Mutations in an antibody Fv modelled against a PAAR domain-containing protein

The binder, an antibody Fv, covers a surface of loops and short stretches of strand on a PAAR domain-containing protein from Enterobacteriaceae. Small and hydrophobic side chains lie there among glutamines and exposed backbone groups. All structures here are predicted, and each effect comes from comparing computed interfaces, with nothing measured.

Target sequence: MMRKILCAGDVPKTGGQVLPPSAATCLIGNRQAALIGGQAFCAACGQTGIIIKAGGPYRPRYPGGEGALEFDVLQCGCQPLPKLLVVTHNQAKVEDQNQGITD

Starting design: VH: QVQLQQSGPEDVKPGASVKISCKASGYSETDNYVSANWVKQSPGKGLEWLAHIFNDGPPKYNPSLKSRATLTVDKSSSTVYLELRSLTSEDSSVYYCARPNFRLLTNAMVYWGQGTTVTVSS VL: DIVMTQTPSSLPVSLGDQASISCRSSQSLLGSDGNYALEWYLQKPGQSPKLLIYKASNRLSGVPDRFSGSGSGTDFTLKISRVEAEDLGIYYCFQSRQYPRTFGAGTKLELK

Predicted starting complex, target first:
Amino acid sequence: MMRKILCAGDVPKTGGQVLPPSAATCLIGNRQAALIGGQAFCAACGQTGIIIKAGGPYRPRYPGGEGALEFDVLQCGCQPLPKLLVVTHNQAKVEDQNQGITD
Amino acid sequence: QVQLQQSGPEDVKPGASVKISCKASGYSETDNYVSANWVKQSPGKGLEWLAHIFNDGPPKYNPSLKSRATLTVDKSSSTVYLELRSLTSEDSSVYYCARPNFRLLTNAMVYWGQGTTVTVSS
Amino acid sequence: DIVMTQTPSSLPVSLGDQASISCRSSQSLLGSDGNYALEWYLQKPGQSPKLLIYKASNRLSGVPDRFSGSGSGTDFTLKISRVEAEDLGIYYCFQSRQYPRTFGAGTKLELK
């Protein structure tokens, strides 16, 4: 599935904000691309949580690690875990399916 | 530099409804969301948190509103609305909107509107 | 509901005095991220409230350094090292750990 690249300033569905990553990524417009393992604040539970993968496993790779995508989830105090939504741009997308995966 | 502008005073009868607006302006490029808390202050009394909303997500309400309130958002105009129904004299108050800055990793209400006075008189 | 108890309700001072305002919550305000969901607001006569302190001890940018917040768990304090005329008004503590979010009853800082 084609999914938008998550960036700093994007938001959890529950409110809050994705933080700039602590390691090097790239810019989408004027915003840093976010990382799996990066942080976001969740306004509903009032806590900073960790970005974890949801959906397809394939991610862009940056010097700082794997990039996060729209609809990845925030591991915070909420149940269910809130989805992360892209609001800072409307264009940069990647495919999330593992190509050539065999079990 | 975010500014919140609220709609003007309301003078209404018991049983009526009012709809108060709160428009945000002066956004930073890093603040791509619409959010508000609503805070009530009755004459000569303290502050009471009423509700908050974030974008078009589900609002959270103080049970003290007894399901008489509805929050809505117009994202295109960066405006949040509070509708209060079935008003009584106990609803006569100043109503503030207030907005967080989530870059501070907190729900703290950083920006405040000027307040909207609602007077319910028989 | 988390009850926020402020003391004193009124605090008469002379300009230049140190002031100390207490806030106690009925439950811990600590989050699993290690932060306290406690804020201090000042409301001057005829004005909207304004934020002074968030996360119990963080001063908002532009707030003078004579204001300091401290405390942990359920017990929190706002201190003003030297009161100025512009500091007069009503101080509120506020918790956002749990819904409904709740204010303390307020502390009026006023001249003797």

Numbering is sequential along each chain, and binder residues are marked VH or VL. At the start, VH CDR-H3 lies over target G16, L19, F41 and A43, with CDR-H2 beside target V11 and G15. CDR-H1 reaches target Q17, N30, R31 and V87, while VL makes hydrogen bonds along target A43 to T48. Each design is made from, and compared with, the best so far, called the working design.

1. VH L105->V shortens a CDR-H3 side chain that rests against target L19 and F41. The design underperforms in silico by a wide margin, and the starting sequence remains the working design. The Fv can no longer be placed reliably on the target, so no new contacts can be read, and the old ones do not explain why so modest a change costs so much.

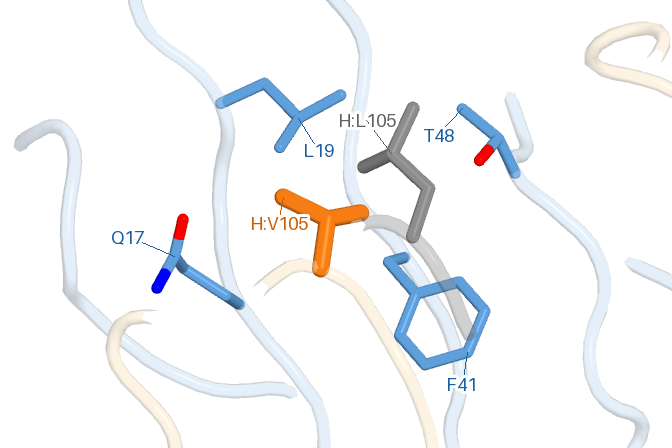
VH L105->V near target L19 and F41, with the old side chain in gray, the new one in orange and target residues in blue. In every panel, a dashed line is a polar contact in that particular model; the description keeps to bonds found in a majority of the models.

2. VH Y33->F/L105->F removes a hydroxyl from a CDR-H1 ring that grazes target V11, G16 and Q17, and enlarges the residue lying on target L19 and F41. The modelled interaction is essentially unchanged, and neither mutation is kept. VH F105 adds target Q17 to the leucine's partners, while VH F33 makes no consistent contact. Small gains elsewhere, including VH F54 against target K13 and T14, may be offset by lost backbone hydrogen bonds to target Q17, R31 and Q47.

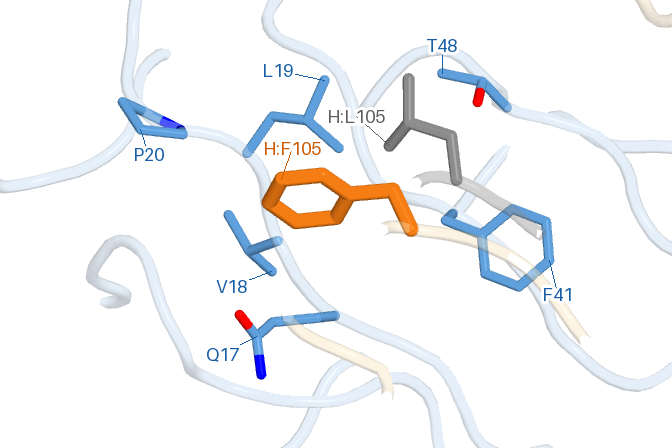
VH L105->F with target Q17, L19 and F41.

3. VH F54->T/VL Y99->K replaces a CDR-H2 ring seated on target V11 and G15, and a CDR-L3 ring that brushes target A43 and A44. The modelled interaction gets weaker, so the pair is dropped. VH T54 only skims target T14, VL K99 only skims target A44, and hydrogen bonds to target Q17, R31 and A43 disappear. Threonine probably cannot cover the valine and glycine as a flat ring does, though the lysine may share the blame.

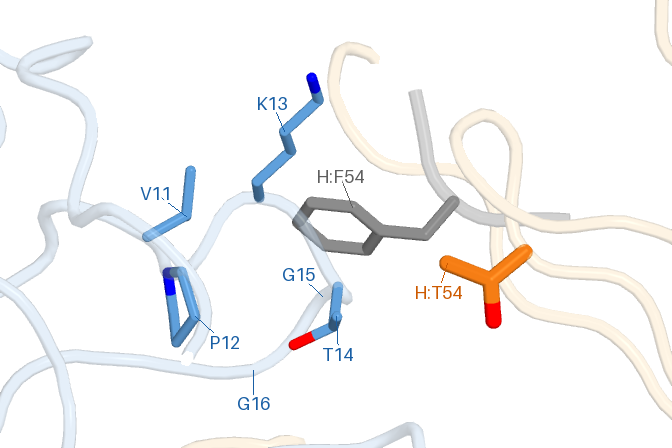
VH F54->T beside target V11, T14 and G15.

4. VH E29->W/N107->L alters two polar residues. In CDR-H1, VH E29 hydrogen-bonds to target N30 and, through backbone, to R31; in CDR-H3, VH N107 contacts target F41 and A43 and bonds to the A43 backbone. This design underperforms in silico and is set aside. VH W29 keeps the backbone bond and leans on target R31 but loses N30. VH L107 contacts target F41, A43 and G46, yet neither it nor VL R101 now bonds to A43. Added hydrophobic contact seems a poor exchange for these hydrogen bonds.

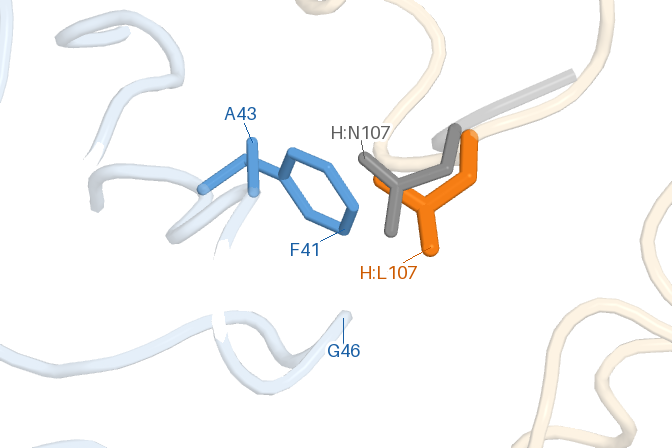
VH N107->L with target F41, A43 and G46.

5. VH F102->Y/L105->T adds a hydroxyl to the CDR-H3 ring on target G16, F41 and A43, and puts a smaller, polar residue in place of the leucine on target L19 and F41. The modelled interaction gets stronger, and this becomes the working design. Both new residues keep their predecessors' partners. VH R103 gains a backbone hydrogen bond to target Q17, while VL R101 loses its bond to target A43. The loop may settle differently, but neither mutation can be credited alone. Threonine is close to valine in shape, so size alone is unlikely to explain design 1.

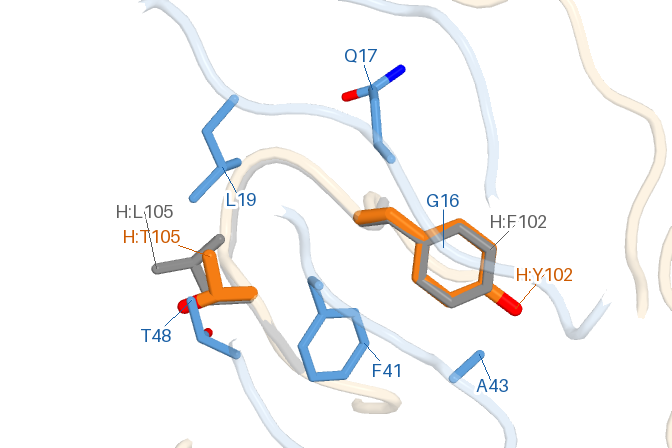
VH F102->Y/L105->T with target G16, L19, F41 and A43.

6. VH E29->T/N107->I places beta-branched residues at the position with a backbone bond to target R31 and at the one that touches target F41 and bonds to A43. In silico the result greatly underperforms the working design, which stands. No dependable binding arrangement emerges. Like leucine, isoleucine cannot offer a side-chain hydrogen bond to target A43, a plausible but unisolated cause.

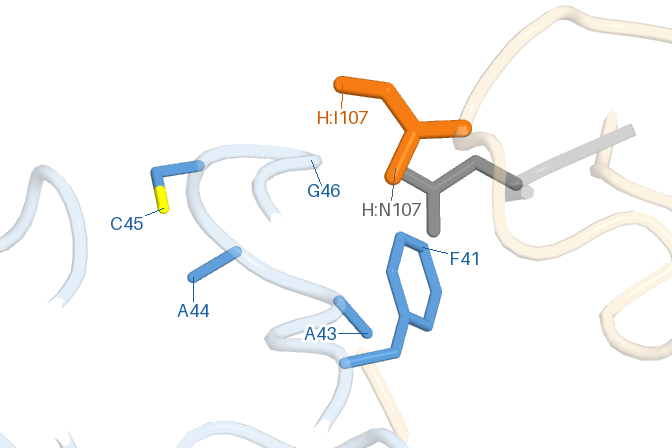
VH N107->I near target F41, A43 and G46.

7. VH Y33->K/F54->G removes one ring at the fringe of target V11 and Q17 and another lying on target V11 and G15. The modelled interaction gets much weaker, and both mutations are discarded. The position of the Fv becomes uncertain. Glycine has no side chain and lysine brings a charge, so the pair probably strips the hydrophobic cover from target V11.

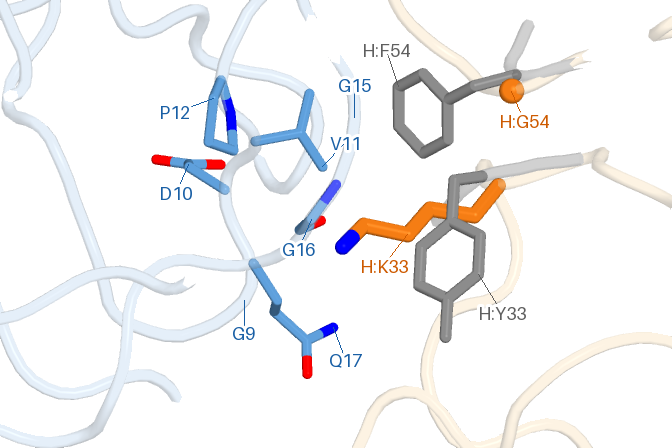
VH Y33->K/F54->G laid onto the working design's pose, near target V11, G15 and Q17.

8. VH T106->I makes a CDR-H3 residue larger and nonpolar where it has only glancing contact with target F41. The design falls far short of the working design in silico and is not kept. No trustworthy complex is predicted, and the slight original contact does not explain this. The threonine may help shape the loop between VH T105 and N107.

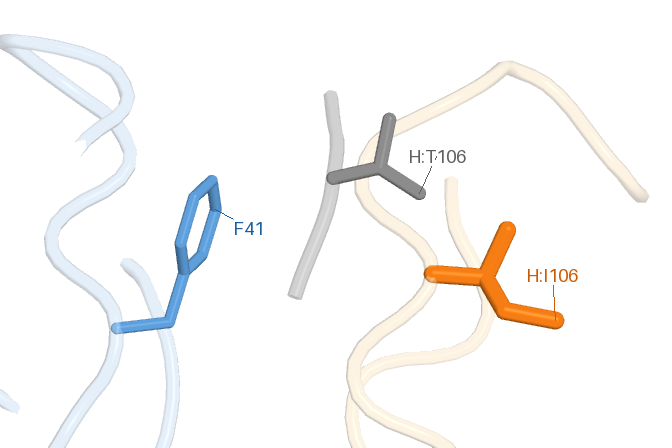
VH T106->I laid onto the working design's pose, beside target F41.

9. VH F54->R/T105->E introduces charges at the residues covering target V11 and G15 and target L19 and F41, respectively. A much weaker modelled interaction follows, leaving the working design as it is. The prediction settles on no reliable placement. Both patches are nonpolar, so burying either charge would probably be costly.

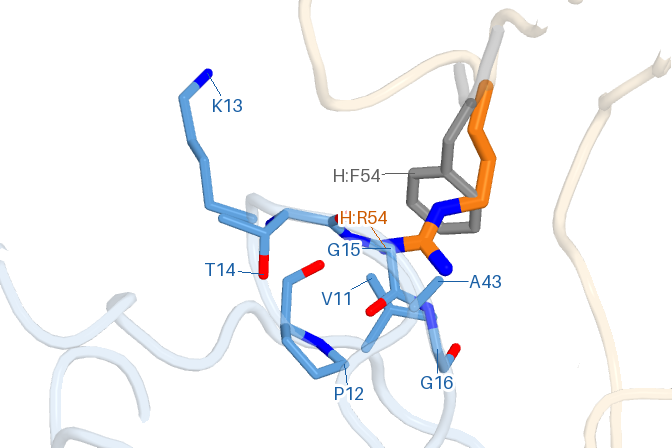
VH F54->R laid onto the working design's pose, near target V11, G15 and A43.

10. VH Y33->F/VL S32->T takes the hydroxyl off the ring that grazes target V11 and Q17, and adds a methyl to the CDR-L1 serine that hydrogen-bonds to target Q47. The design outperforms the working design in silico and replaces it. VH F33 now sits firmly against target V11. VL T32 keeps the bond to target Q47, and both it and VL D33 gain backbone bonds there. Either site could be responsible. VH F33 made no such contact in design 2, so its fit appears to depend on its surroundings.

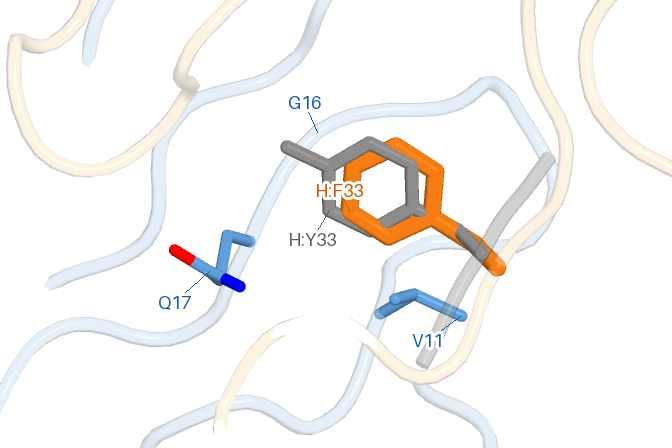
VH Y33->F with target V11, G16 and Q17.

11. VH D31->L/F54->R changes a CDR-H1 aspartate that hydrogen-bonds to target Q17, along with the ring on target V11 and G15. The modelled interaction weakens sharply, and the pair is rejected. The Fv shifts, and VH L31 has no lasting contact. VH R54 leaves the ring's patch, bonding to the target T14 backbone and lying against A43 and A44. VH E29 gains a salt bridge to target R31, but bonds from VH T30 to target Q17 and VL R97 to target C45 are lost. The new contacts apparently cannot replace the original seating.

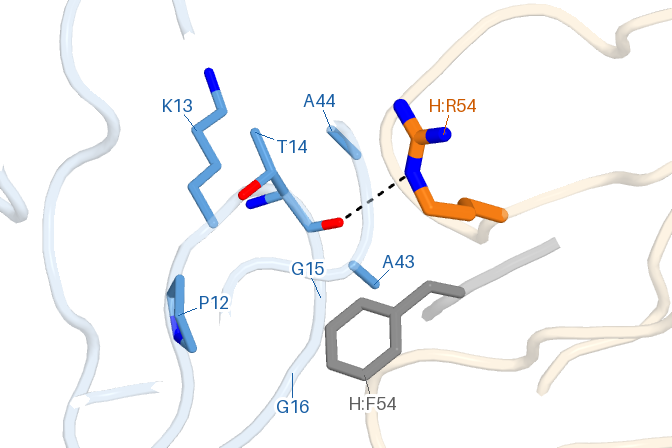
VH F54->R with target T14, A43 and A44.

12. VH R103->N shortens a CDR-H3 residue that rests on target P20 and makes a backbone bond to target Q17. It underperforms heavily in silico and is not carried forward. The backbone bond survives, but contact with target P20 goes, as does that of VH F33 with target V11, while VL gains contacts at target A43, A44 and T48. A short amide probably lacks the reach and nonpolar surface of the arginine's stem.

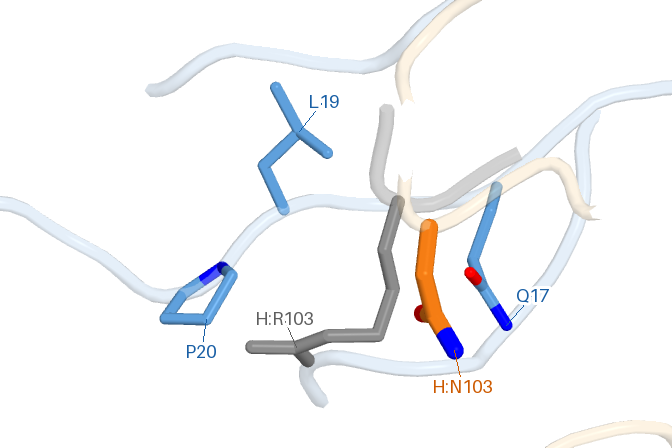
VH R103->N near target Q17, L19 and P20.

13. VH N32->M/N107->Y replaces a CDR-H1 asparagine lying against target V87 and T88, and the one that touches target F41 and bonds to A43. The modelled interaction is far weaker, so the working design stays. No convincing complex is obtained. Tyrosine may be too bulky for the close approach to target A43, although the methionine could also contribute.

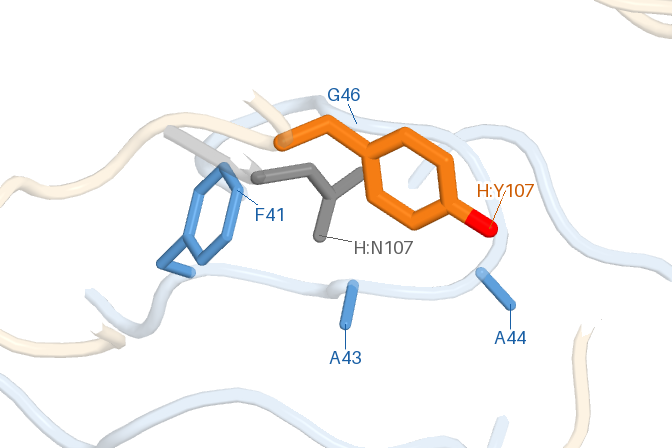
VH N107->Y near target F41, A43 and G46.

14. VH R103->K keeps a long, positive side chain at the residue that meets target Q17 and P20. The design performs on a par with the working design in silico and is not adopted. VH K103 retains the backbone bond to target Q17 but loses P20, and CDR-H1 loses contacts with target V11, Q17 and R31. Losing P20 therefore seems insufficient to explain design 12. The long aliphatic stem or the charge shared by lysine and arginine may matter.

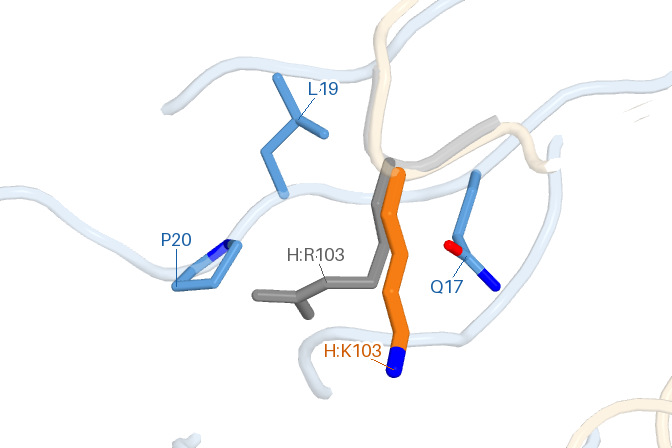
VH R103->K near target Q17, L19 and P20.

15. VH R103->F puts an uncharged ring in place of the same arginine beside target Q17 and P20. The modelled interaction strengthens, and the mutation is kept. VH F103 lies against target G9, Q17 and P20, and VH F33 also reaches target Q17. Backbone hydrogen bonds from VH positions 29, 30 and 103 are lost. Positive charge thus appears dispensable, and a broad nonpolar face probably suits the glycine and proline better than a flexible chain.

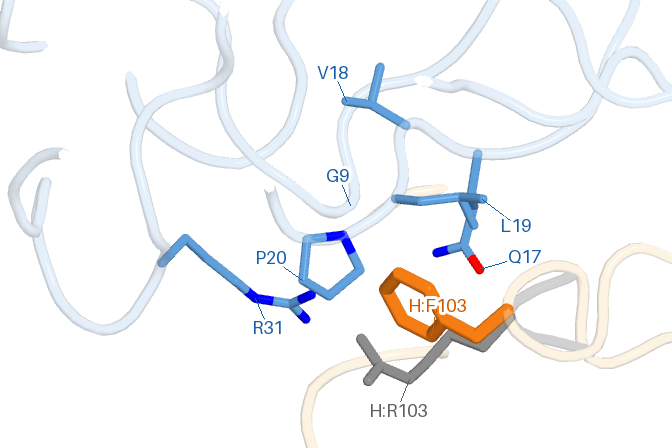
VH R103->F with target G9, Q17 and P20.

Design 15 is the best overall and far outperforms the start in silico, with a confidently predicted interface. It carries VH Y33->F/F102->Y/R103->F/L105->T and VL S32->T.

Final design: VH: QVQLQQSGPEDVKPGASVKISCKASGYSETDNFVSANWVKQSPGKGLEWLAHIFNDGPPKYNPSLKSRATLTVDKSSSTVYLELRSLTSEDSSVYYCARPNYFLTTNAMVYWGQGTTVTVSS VL: DIVMTQTPSSLPVSLGDQASISCRSSQSLLGTDGNYALEWYLQKPGQSPKLLIYKASNRLSGVPDRFSGSGSGTDFTLKISRVEAEDLGIYYCFQSRQYPRTFGAGTKLELK

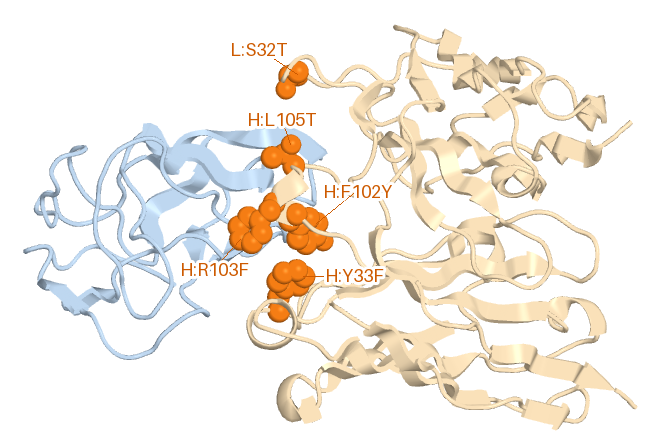
The whole final complex, with the target in pale blue, the binder in pale orange and side chains that differ from the start as orange spheres.

For this target, the predictions favor aromatic rings over its small and nonpolar residues: VH F33 and F54 around target V11, VH Y102 across target G16, Q17, F41 and A43, and VH F103 on target G9, Q17 and P20. Only the last of these is supported by a single mutation. Target L19 and F41 accommodate uncharged leucine, phenylalanine or threonine at VH 105, with threonine favored alongside VH Y102. VH N32 remains against target V87.

The favored polar contacts run from VH N107 to the target A43 backbone, VL R97 to the C45 backbone, VL T32 to Q47 and VL D33 to the T48 backbone. The predictions disfavor VH V105, I106 and N103, each tested alone. Less certainly, because they come only in pairs, they disfavor small or charged residues at VH 54, lysine at VH 33, glutamate at VH 105 and hydrophobic or bulky replacements for VH N107.